# Reading a minibinder interface on an Enterococcus sliding clamp

The binder covers a surface of strand edges, helices and loops on the beta subunit of Enterococcus DNA polymerase III. It is a 73-residue minibinder, making contact mainly through two strands and its second helix. All structures and binding effects described here are computed, not measured.

Target: MNDNKLSKHLKRAVSKFESRPILRCVHYDANGSIAATDSHRLLLIENFHNHNKEINQDIRTMEILDAPYPELGHLIPNKAKSKIKITISLSVLLRAAKALNTSTDEIIVMKIEQGKITFTNLHDEKIYGSPVKIEVNAQVVGESMKLGVNSRYIIDACEFLLDAK

Starting binder: EDDDGFVDLRFESVTKDGGRAYAVFPGAREDEERFAKEEEEEEDEDEDEATRIRRVYRKLEELAAERFDRALR

Replacements are always in the binder, and the residues they touch belong to the target. Each mutant is built from and compared with the reference, the best design so far.

## E1A, R10I and R54Y

Problem: Terminal E1 pairs with target K83, strand residue R10 hydrogen-bonds to P77's backbone, and helical R54 pairs with D105. What follows from replacing all three?

Solution: Predicted affinity is about unchanged, so the reference stays. These polar links vanish, but I10 still rests on P77 and Y54 on D105 and L122, perhaps compensating.

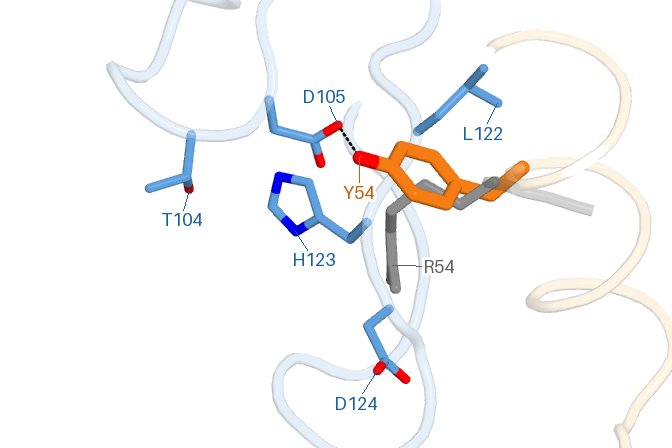
R54Y near target D105 and L122, with the old side chain gray, the new one orange and target residues blue. Each close-up shows one of several predicted models, with close polar atoms joined by dashes; the discussion ignores those that don't recur across predictions.

## R20D and A23V

Problem: In the second strand, R20 pairs backbones with target E46 near positive K79, while A23 touches A157. How do aspartate and valine fare?

Solution: The model finds little difference, and neither is kept. V23 also reaches F160, while D20 seems to trade repulsion from K79 for repulsion from E46.

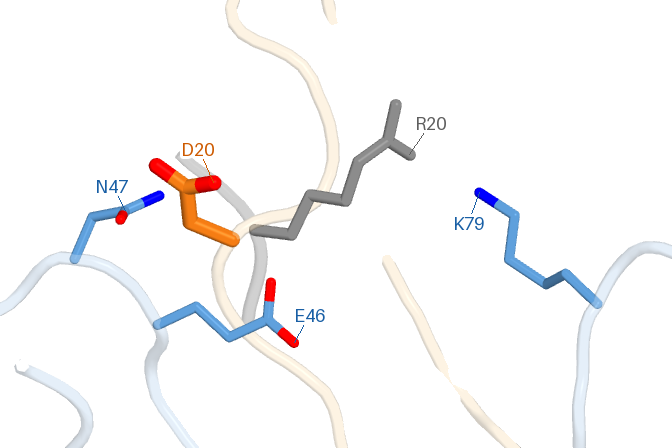
R20D with target E46, N47 and K79.

## A23V and R58E

Problem: A23, against target A157, again becomes valine, and helical R58, paired with D105, reverses charge. What happens?

Solution: Predicted affinity holds level, leaving the reference in place. V23 adds L43 and F160, while E58 loses the salt bridge. The effects may cancel, or both may be small.

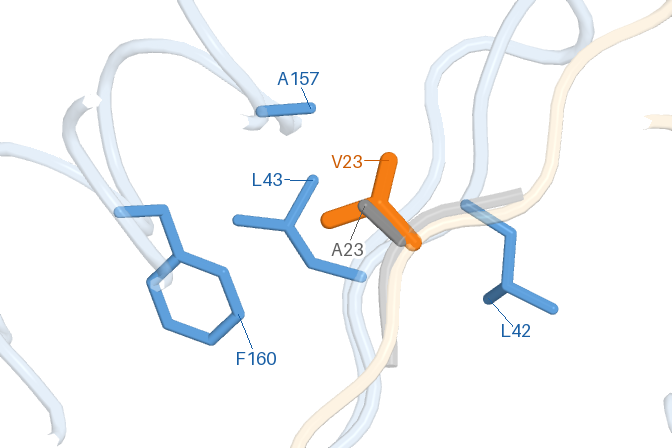
A23V with target L43, A157 and F160.

## G5V, I53R and A71R

Problem: Loop residue G5 and helical I53 lack steady contacts, while A71's backbone hydrogen-bonds to target H74. What do larger side chains do?

Solution: Predicted affinity rises, and this mutant becomes the reference. R71 adds a hydrogen bond to H74's backbone and lies against L75, a plausible but unisolated source of the gain. V5 remains free, and R53 sits near like-charged K146.

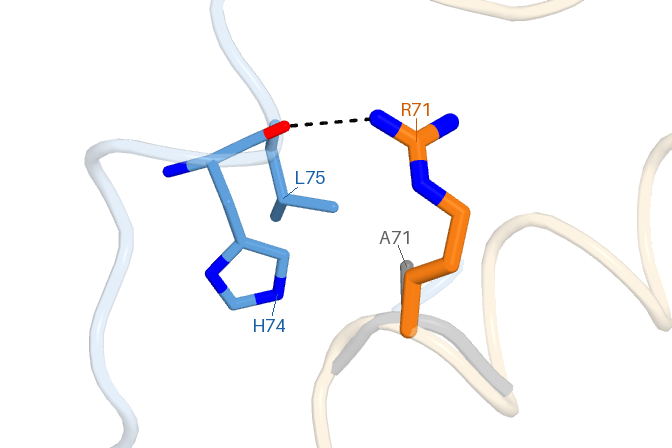
A71R with target H74 and L75.

## Y22I and D31L

Problem: Strand residue Y22 touches target L44 and hydrogen-bonds to E46, while loop residue D31 has no steady partner. How do aliphatic replacements fare?

Solution: They are predicted to stabilize the complex, and both carry forward. I22 keeps the backbone pairing with L44 but loses the bond to E46, and L31 stays free. Binder R10 gains I76 and K79, so the strands may settle better.

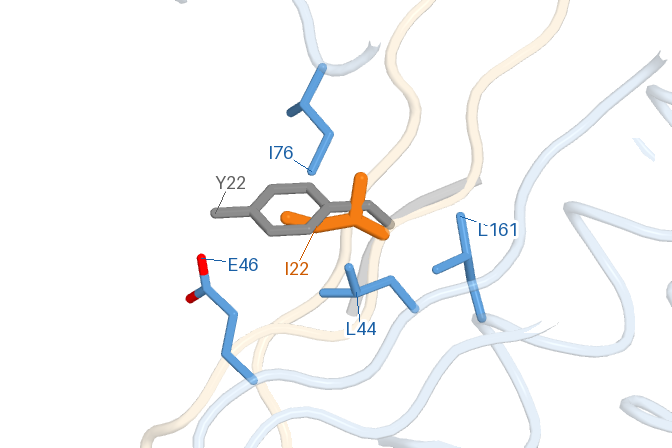
Y22I with target L44, E46 and I76.

## G18I and R29I

Problem: In the second strand, G18 has no steady partner, while R29 touches target M145 and pairs with E143 near K83. What if both become isoleucine?

Solution: Predicted affinity falls, and the reference stands. I18 finds no partner, and I29 retains only M145. The lost salt bridge may contribute.

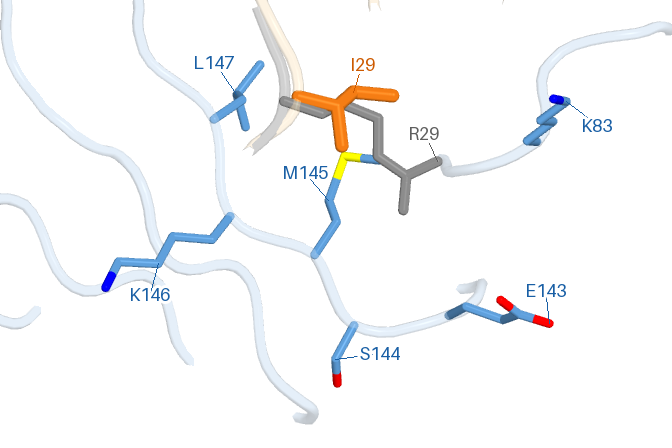
R29I with target K83, E143 and M145.

## F6T, F11G and R29I

Problem: In the first strand, F6 lacks steady contacts and F11 rests on target L93. What if both shrink while R29, paired with E143, becomes isoleucine?

Solution: This mutant is less likely to bind, by the model, and is dropped. G11 only grazes L161, and binder L9 loses V149, suggesting weakened hydrophobic anchoring.

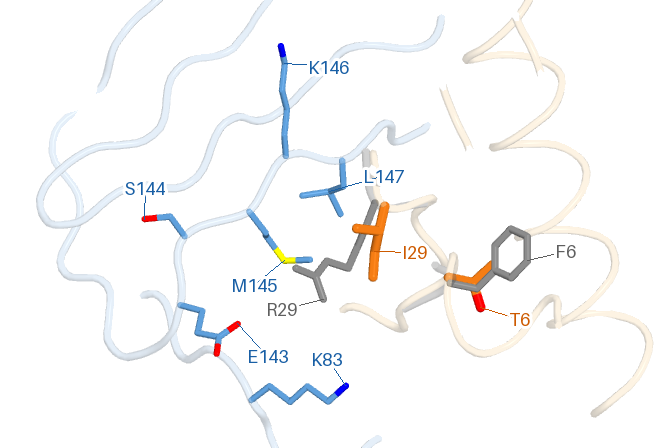
R29I and F6T, with target K83, E143 and M145.

## F6T and F11G

Problem: The unpartnered F6 and F11, against target L93, shrink again, with R29 retained. What is the result?

Solution: Predicted affinity is far lower, so the reference stays. Binder L9 leaves both L147 and V149, as though the strand has lost its seat. Why the previous mutant, with R29I added, suffers less is unclear.

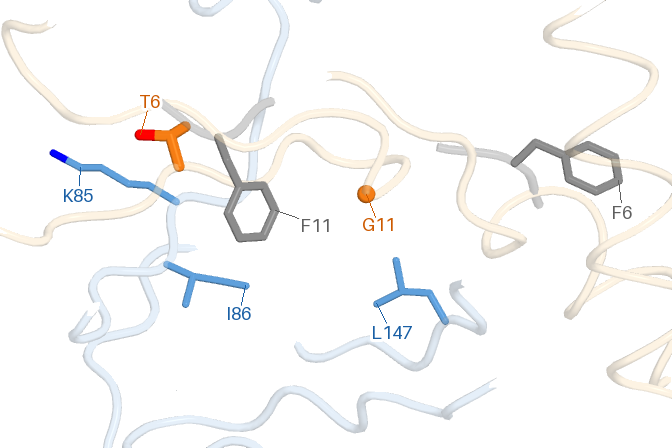
F11G and F6T near target K85, I86 and L147, with the old binder laid onto the new pose.

## D8E and F35Y

Problem: Strand residue D8 touches target P77, while F35 in the first helix has no steady partner. Do these conservative replacements matter?

Solution: The pair is computed to be unfavorable and is discarded. E8 still touches P77, and Y35 stays free. Binder L72 loses its hydrogen bond to target R20, but the local contacts offer no explanation.

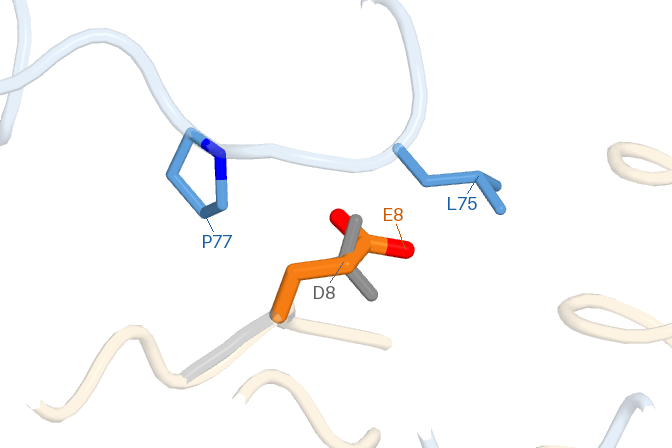
D8E with target L75 and P77.

## D4E, D8E and G18I

Problem: Loop residue D4 grazes target K83, D8 touches P77, and G18 has no steady partner. What if all three grow?

Solution: Predicted affinity is lower, and none is kept. E8 retains P77, while E4 and I18 lack steady contacts. Binder L9 moves from L147 and V149 to L93, suggesting a displaced first strand.

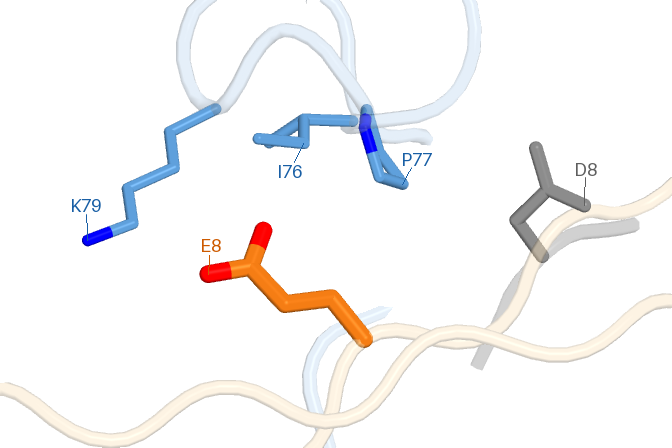
D8E near target I76, P77 and K79, with the old binder laid onto the new pose.

## D8E and R29I

Problem: D8 lies on target P77, and R29 touches M145 and pairs with E143. How do these replacements combine?

Solution: They are predicted to destabilize the complex, leaving the reference unchanged. P77 and M145 remain in contact, but the salt bridge disappears. Both replacements recur in mutants that fare worse, though neither appears alone.

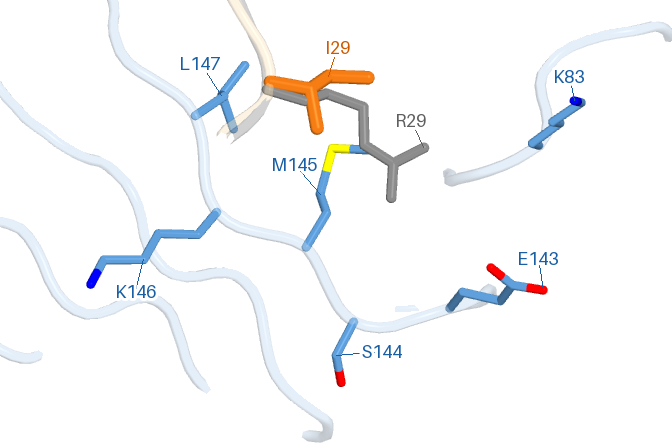
R29I with target E143 and M145.

## D4E and E61Q

Problem: D4, grazing target K83, lengthens, while helical E61, against I107, loses its charge. What follows?

Solution: Predicted affinity is higher, making this the new reference. E4 has no steady partner, while Q61 touches V149 as well as I107. A neutral amide probably costs less than a carboxylate to bury beside these hydrophobic residues, although D4E may contribute.

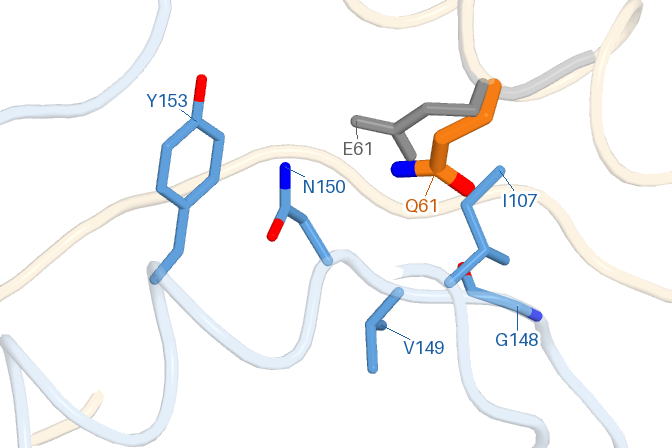
E61Q with target I107 and V149.

## D8P, R29I and R71A

Problem: D8 now grazes target L75 and P77, R29 touches only M145, and R71 lies against H74 and L75. How do proline, isoleucine and a return to alanine fare?

Solution: Predicted affinity falls, and the mutant is set aside. P8 touches P77 and I29 keeps M145, but A71 loses H74. That loss may matter, as may proline's missing amide hydrogen in a strand.

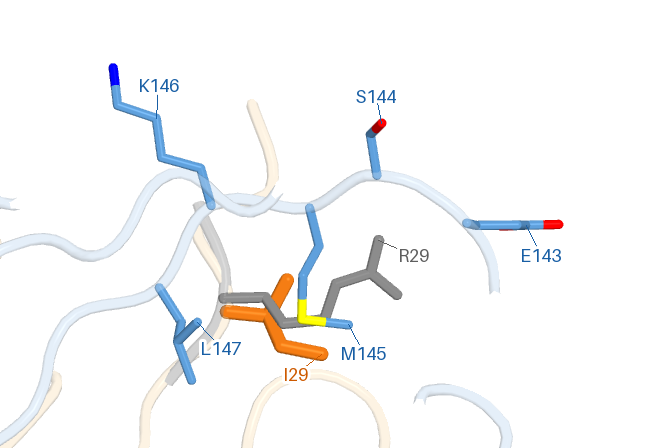
R29I with target E143, M145 and K146.

## F6T and R20D

Problem: F6 has no steady partner, and binder R20 pairs backbones with target E46 near K79. What do threonine and aspartate bring?

Solution: Binding becomes less likely, by the model, so the reference remains. D20 forms a salt bridge with K79 but presses against negative E46. Since R20D appears earlier without a net penalty, F6T or the changed background may be responsible.

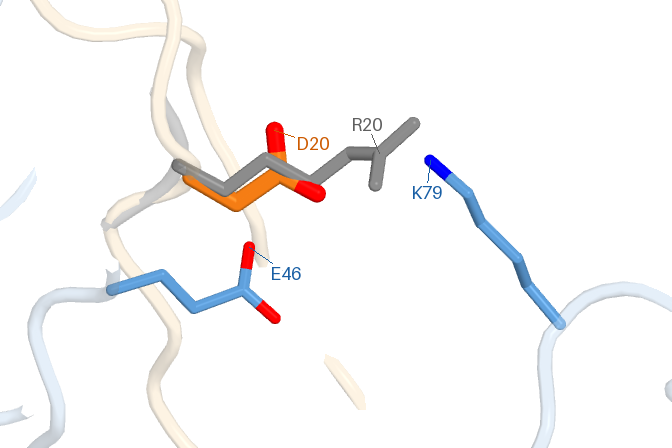
R20D with target E46 and K79.

## F11G and A50E

Problem: F11 now touches target L93 and L161, while helical A50 lacks steady contacts. What happens when one shrinks and the other gains a charge?

Solution: The combination is computed to be unfavorable and is not kept. G11 scarcely reaches L161, and E50 meets like-charged E125. Lost packing and repulsion could both contribute.

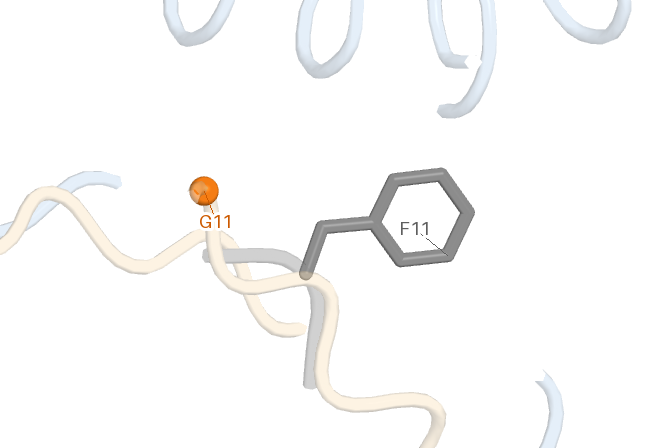
F11G, with the old binder laid onto the new pose and no target residue close enough to draw.

## F6T, F11G and T15I

Problem: The unpartnered F6 and F11, against target L93 and L161, shrink, while strand residue T15, grazing I45 and A164, becomes isoleucine. What results?

Solution: Predicted affinity falls sharply, and the reference stays. The pose shifts, with T6 on S82 and I15 on L161, while G11 has no steady contact and binder L9 leaves L147 and V149. Isoleucine here apparently cannot make up for the missing rings.

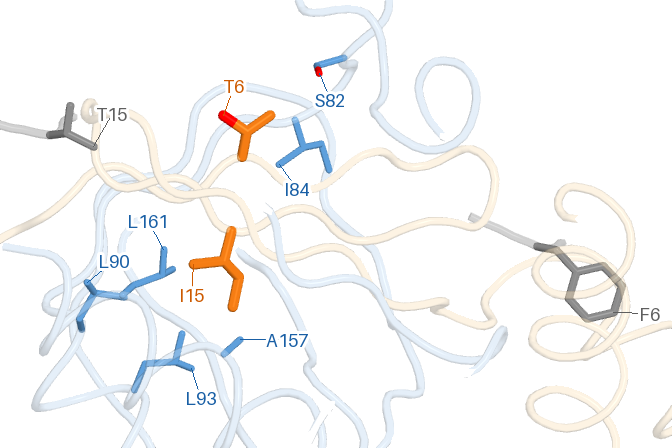
T15I and F6T near target S82, L93 and L161, with the old binder laid onto the new pose.

## What this target wants from a binder

The best design carries D4E, G5V, Y22I, D31L, I53R, E61Q and A71R. Its predicted affinity is far higher than the starting binder's, and its interface is modelled with confidence.

Final binder: EDDEVFVDLRFESVTKDGGRAIAVFPGARELEERFAKEEEEEEDEDEDEATRRRRVYRKLQELAAERFDRRLR

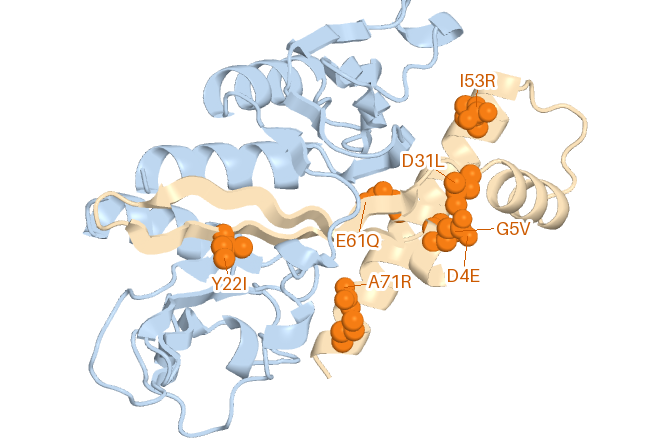
The final complex, target pale blue and binder pale orange, with side chains that differ from the start as orange spheres.

The predictions favor a binder strand whose backbone pairs with target L42, L44, E46, G148 and K146, flanked by hydrophobic side chains. Binder L9 covers L147 and V149, and F11 covers L93 and L161. Binder F25, Y57 and F68, never varied, set aromatic rings against Y153, V109 and L75 respectively.

The model also favors designs with isoleucine at binder position 22, neutral glutamine at 61 and arginine at 71, though each arrives with other replacements. Alanine and valine both appear to fit at 23, and the salt bridges from 54 and 58 seem negotiable.

The predictions argue against glycine at binder position 11, especially with threonine at 6. Glutamate or proline at 8 and isoleucine at 18 or 29 also occur only in mutants with lower predicted affinity, so they merit caution even though their individual effects remain uncertain.